The starting design is a 91-residue helical minibinder against a bacterial HicB family antitoxin, from a type II toxin-antitoxin system.

The target, possibly one domain of the full protein: MDFYTTVLRKSGDYWVALCLENGLVGQGDTKDEAIRKLKEAIESFEEELEKDSDVYSAPISIKELHEFLTVEGKEPISEEYELRAVHA

The starting binder: SIEERLLAFLRHIFKVVGGLDPEEAAESVRELRKNPEFRRLLAEVRAGGDAEEIAERLASLVEARAAKPVPPSLLRLGIRYIRLFIRKLQQ

Here is the predicted structure of the unmutated complex.
Amino acid sequence: MDFYTTVLRKSGDYWVALCLENGLVGQGDTKDEAIRKLKEAIESFEEELEKDSDVYSAPISIKELHEFLTVEGKEPISEEYELRAVHA
Amino acid sequence: SIEERLLAFLRHIFKVVGGLDPEEAAESVRELRKNPEFRRLLAEVRAGGDAEEIAERLASLVEARAAKPVPPSLLRLGIRYIRLFIRKLQQ
């Protein structure tokens, strides 16, 4: 069982959940849906790419995180950002 | 094969970057197998071509089938994973 460091932000009408340990993402209409999709992406990635699944353990850099948090926005007014430990 | 490994990986990318469900991702992979640009890119992977350039072009093929507009930060992350995978294939 692993915990992932996850950053969520709203992008338009969607929530986007980014896993910092591997850069995988989930998106959904709610925070919970985005997290669920992220968990599905992590599981699917490992299952579908059995002999190649370990190639994507490189963490997200600070620069990449900054870009994720600031994209689309010269005005991220009332935007929420959330940091979660996601068990998957 | 390099082709099958790349297509299996891209099926995942269609889902996480393109927002496609499993059936849509599978259909996209079937179409991509026949796509002339994909065939050229696969040959470039085999020939040791530039991974960043190839990844950007593959990401464009994924974006073309996305369920909704892909945020720029998500697209950059997708290109990152494709580039890393291509470099692994070329080792």

The binder rests on its first and fifth helices. On helix 1, F9 and H12 lie against target F45, with salt bridges on either side. On helix 5, L74 and L77 cover target V25, Y81 meets target G23 and Y56, and R80 and K88 pair with acidic side chains. All structures and binding effects here are computed, so treat them as reasonable guesses, not measurements.

The first design is R5→V + K15→N + P72→K. On helix 1, R5 and K15 form salt bridges with target D52 and E48, while P72, on helix 5, grazes target V71. With these changes, the binder is expected to bind far less tightly. No reliable pose emerges. Losing both bridges could be responsible, though the changes can't be separated.

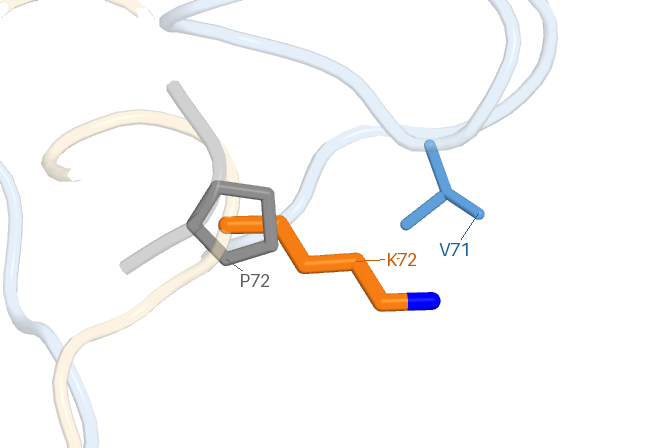
P72→K near target V71, with the old side chain in gray, the new one in orange and the target in blue. Here and below, any dashes link polar atoms that lie close in one sampled model; only those that persist from model to model count as bonds in the text.

Next, H12→R + K68→G + S73→E replaces a histidine lying against target S44 and F45, a loop lysine on target Y14, and a helix 5 serine on target F68. This variant is predicted to bind less strongly than the start. Its placement is uncertain, but new charges beside aromatic rings may be a poor match.

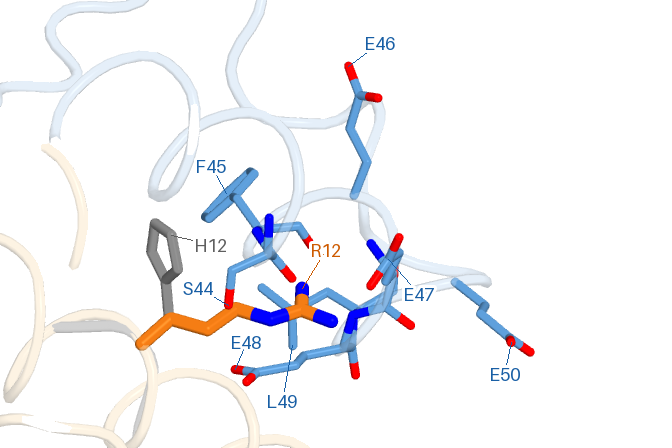
H12→R, laid onto the earlier pose, beside target S44 through E50.

In V16→M + K68→R, the original helix 1 valine only skims target V25, Q27 and A41, and the lysine rests on target Y14. With this pair, predicted binding improves, making it the current lead. M16 settles against target L24, V25 and A41, as if the longer side chain fills a hydrophobic gap. R68 keeps the tyrosine contact and adds a salt bridge to target D29. Either change could account for the gain.

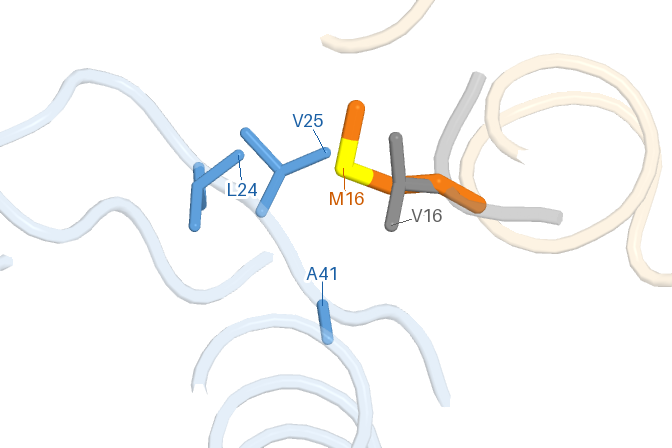
V16→M among target L24, V25 and A41.

G19→L + R80→I alters a loop glycine that brushes target Q27 and an arginine on helix 5. That arginine hydrogen-bonds to the backbone of target A58 and P59, leans on I60 and pairs with E64. With these changes, the binder is expected to bind less tightly than the current lead. The pose shifts, L19 meets target Q27, and I80 keeps only a contact with target E64. Isoleucine's side chain offers neither charge nor hydrogen bonds, a likely cost.

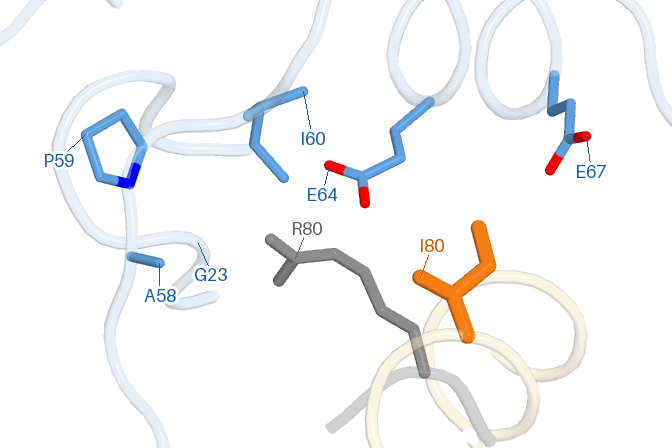
R80→I with target A58, P59, I60 and E64.

H12→N + L84→T comes next. In the current lead, H12 hydrogen-bonds to target S44 and E48, while L84, on helix 5, has no consistent partner. The variant is predicted to bind about as strongly, and it isn't carried forward. N12 just grazes target Y56, and T84 touches target V55. The histidine's bonds may be dispensable, or the threonine may make up for them.

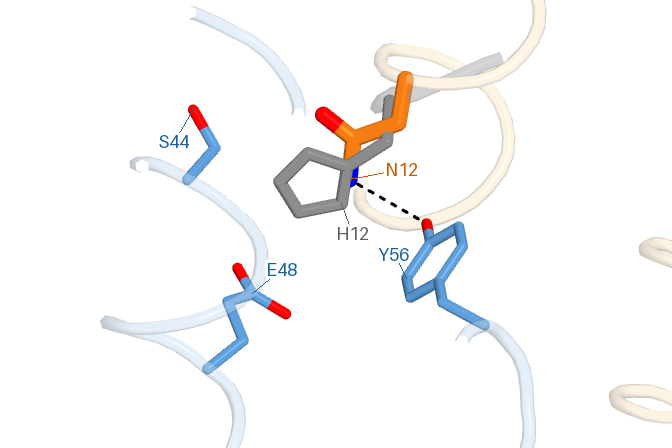
H12→N with target S44, E48 and Y56.

P72→Y + S73→D changes the start of helix 5, where the proline now rests on target E72, and the serine hydrogen-bonds to target S11 and touches F68. With this pair, modelled binding weakens. Y72 finds no lasting contact, and D73 turns to target R9 and I77. Its salt bridge to that arginine seems not to repay the lost packing, which includes binder L77 against target L18.

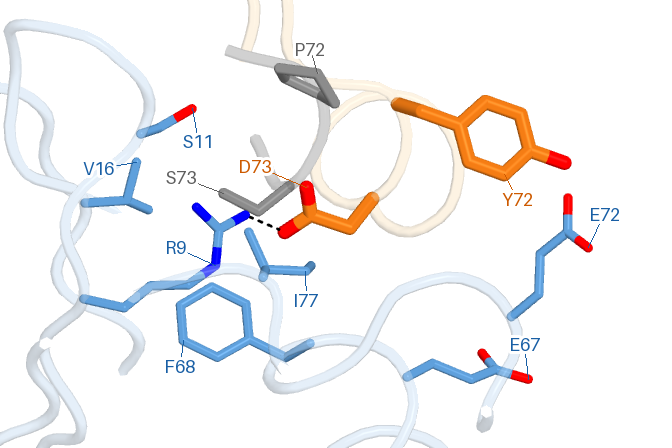
P72→Y + S73→D near target R9, S11, F68, E72 and I77.

R68→S + P72→L + R80→Y swaps the arginine at target Y14 and D29, the proline at target E72, and the arginine at target A58, P59 and E64. With all three changed, the binder is expected to bind much less tightly. It can't be placed with confidence, so there are no contacts to read, but removing both arginines plausibly strips away polar anchors.

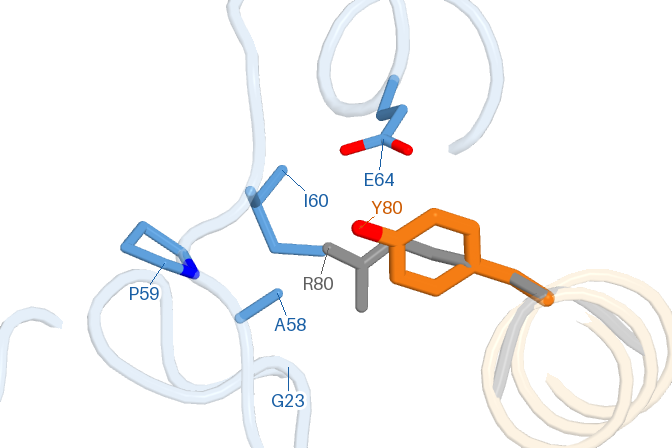
R80→Y, laid onto the earlier pose, with target A58, P59, I60 and E64.

R80→I + Y81→S changes neighbors on helix 5: the arginine paired with target E64 and a tyrosine now lying on target L24. This variant is predicted to bind less strongly. I80 still touches target E64 but makes none of the arginine's polar bonds, and S81 hardly reaches target G23. Lost bonding and lost aromatic bulk could both contribute.

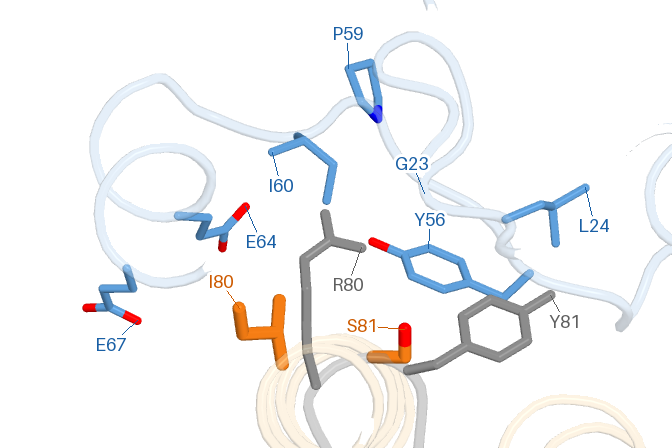
R80→I + Y81→S near target G23, L24, I60 and E64.

G19→Y + P72→N replaces the glycine near target Q27 and the proline on target E72. With these changes, computed binding weakens. Y19 lies against target Y14 and Q27, while N72 only skims target V71 and G73. The pose moves, and the backbone of binder V17 loses its hydrogen bond to target Q27. The same happens in the design with G19→L, suggesting that a large side chain here crowds the loop.

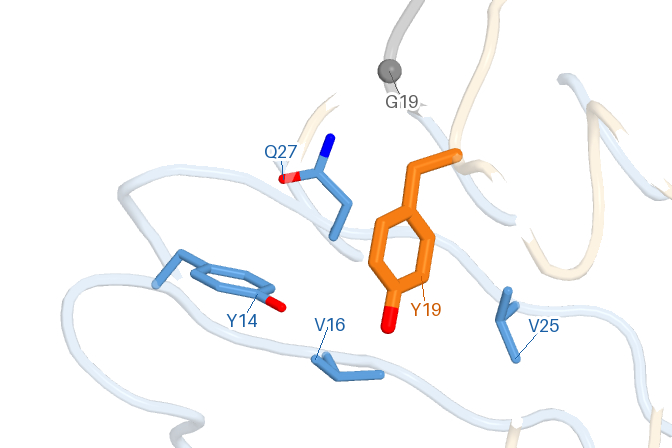
G19→Y with target Y14, V16, V25 and Q27.

R5→K + L84→F involves two positions with no stable target contact in the current lead. With this pair, the binder is expected to bind about as tightly, and the current lead stands. K5 brushes target D52 and F84 rests on target Y56, an aromatic contact that apparently adds little.

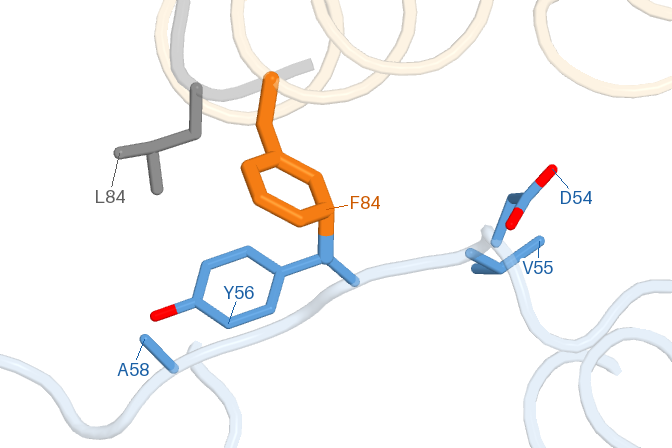
L84→F beside target D54, V55, Y56 and A58.

In K15→N + P71→M + P72→R, the old lysine only grazes target S44, the loop residue P71 sits on target S11 and Y14, and P72 meets target E72. The variant is predicted to bind less strongly. M71 reaches target V16 and Q27, but N15 and R72 find no regular partners. The binder shifts and its M16 comes off target L24 and V25, which may be the real expense.

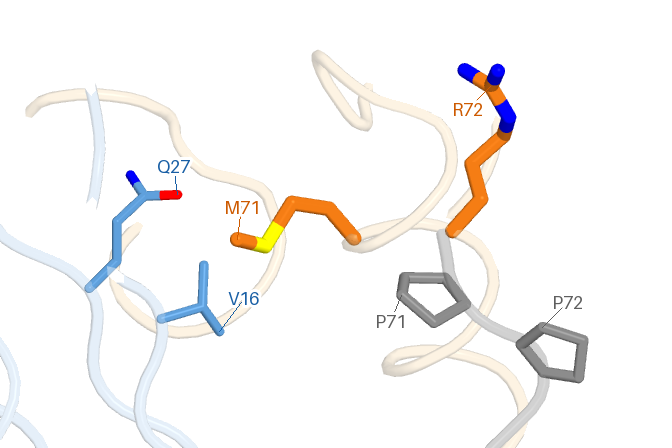
P71→M + P72→R near target V16 and Q27, with the old binder laid onto the new pose.

R68→N + R80→P exchanges the arginines that bridge to target D29 and E64. With these changes, predicted binding weakens sharply, and no trustworthy pose is found. Neither replacement can form a salt bridge, and a proline within helix 5 may also distort it.

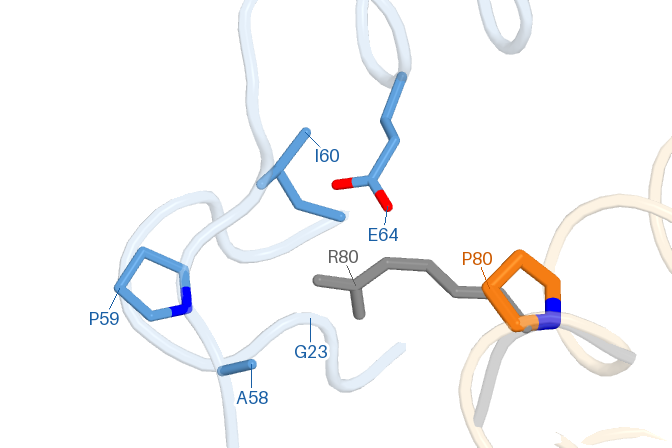
R80→P, laid onto the earlier pose, near target A58, P59, I60 and E64.

R68→M + L77→F replaces the loop arginine at target Y14 and D29, along with a helix 5 leucine touching target L18, V25 and F68. With this pair, the binder is expected to bind far more tightly, and it becomes the current lead. F77 spans target L18, I60, E64 and F68, where a broad ring likely fills the mostly hydrophobic patch better. M68 lies on target Y14 and Q27, so the salt bridge appears unnecessary. Binder F9 and I13 also gain contact with target F45. The credit can't be divided between the two changes.

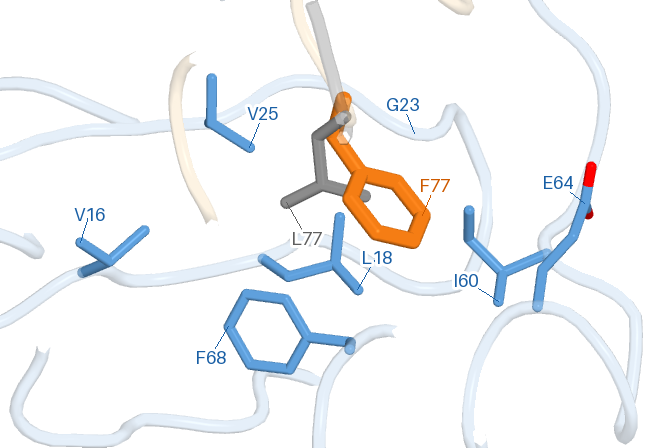
L77→F among target L18, V25, I60, E64 and F68.

P71→A + L74→V + R76→F works around the start of helix 5. P71 touches target S11, Y14, V16 and Q27, L74 covers target V16 and V25 through Q27, and R76 has no settled partner. This variant is predicted to bind more strongly, and it takes over as the current lead. The A71 backbone hydrogen-bonds to target Q27, V74 keeps most of the leucine's contacts, and F76 rests on target E67. Smaller side chains may let the helix seat better, since binder R80 and Y81 gain hydrogen bonds too, but the new ring could matter as much.

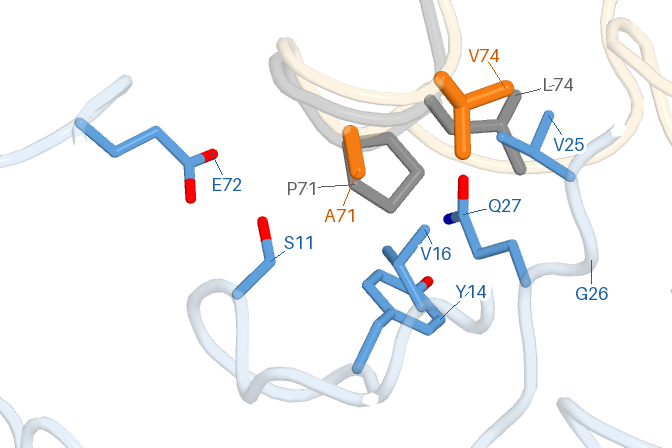
P71→A + L74→V with target S11, Y14, V16, V25 and Q27.

V74→F + Y81→I changes the valine on target V16, V25 and Q27, and the tyrosine that now sits among target L24, F45, V55 and S57, hydrogen-bonded to the V55 backbone. With this pair, modelled binding weakens greatly. F74 keeps the valine's contacts and adds target G26, while I81 holds only target L24 and F45. Losing the tyrosine's reach and hydroxyl is a likely cause, though bulk at 74 may also hurt.

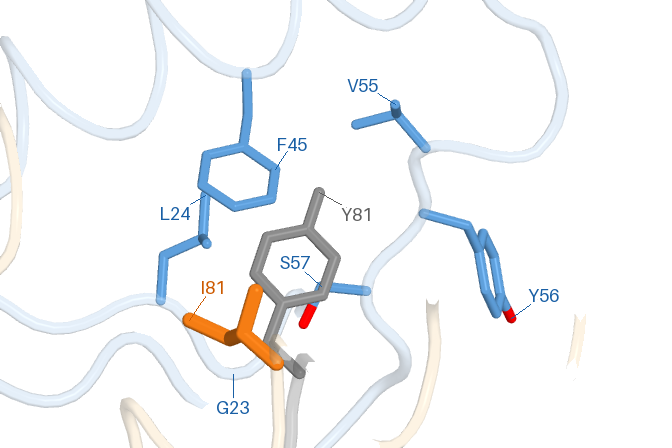
Y81→I with target L24, F45, V55 and S57.

S73→F + Y81→V replaces the serine on target F68 and that same tyrosine. With these changes, the binder is expected to bind less tightly. F73 spreads over target R9, S11, E67, F68 and E72, while V81 touches target F45 and Y56 without the hydrogen bond. The wider contact at 73 apparently can't compensate, and every design that replaces Y81 falls behind.

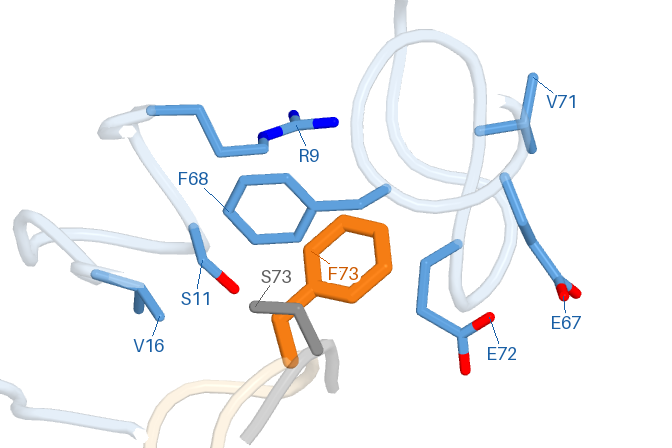
S73→F with target R9, S11, E67, F68 and E72.

The best design overall therefore differs from the start by V16→M + K68→M + P71→A + L74→V + R76→F + L77→F. Its interface is modelled with confidence, and it is predicted to bind far better than the starting design.

Its sequence: SIEERLLAFLRHIFKMVGGLDPEEAAESVRELRKNPEFRRLLAEVRAGGDAEEIAERLASLVEARAAMPVAPSVLFFGIRYIRLFIRKLQQ

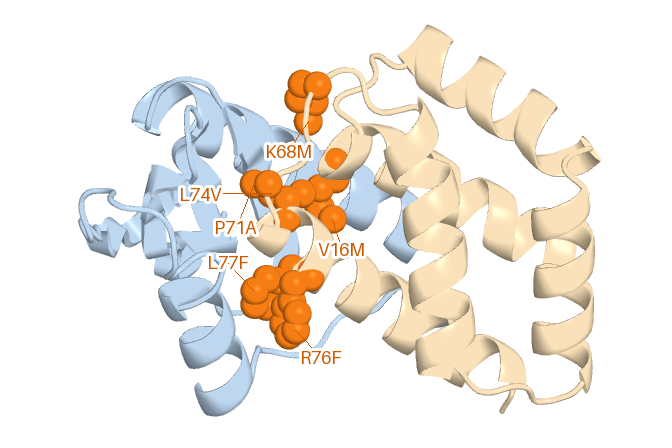
The final complex, with the target in pale blue, the binder in pale orange and the changed side chains as orange spheres.

The predictions favor a hydrophobic core edged with polar anchors, carried mainly by helix 5. They favor an aromatic ring at binder position 77 between target L18, I60 and F68, arginine at 80 for target E64 and the nearby loop backbone, and tyrosine at 81 for target L24, F45 and V55. From helix 1, the best design offers methionine at 16 to target L24, V25 and A41, with F9 and I13 against target F45. It also has a long side chain at 68 over target Y14, small ones at 71 and 74, and phenylalanine at 76, though all these changes are tested only in groups.

Binder positions 5 and 84 look tolerant of modest swaps. The predictions argue against replacing R80 or Y81, adding bulk at G19, putting an acid at 73, or giving up P72, even when the replacement makes new contacts of its own.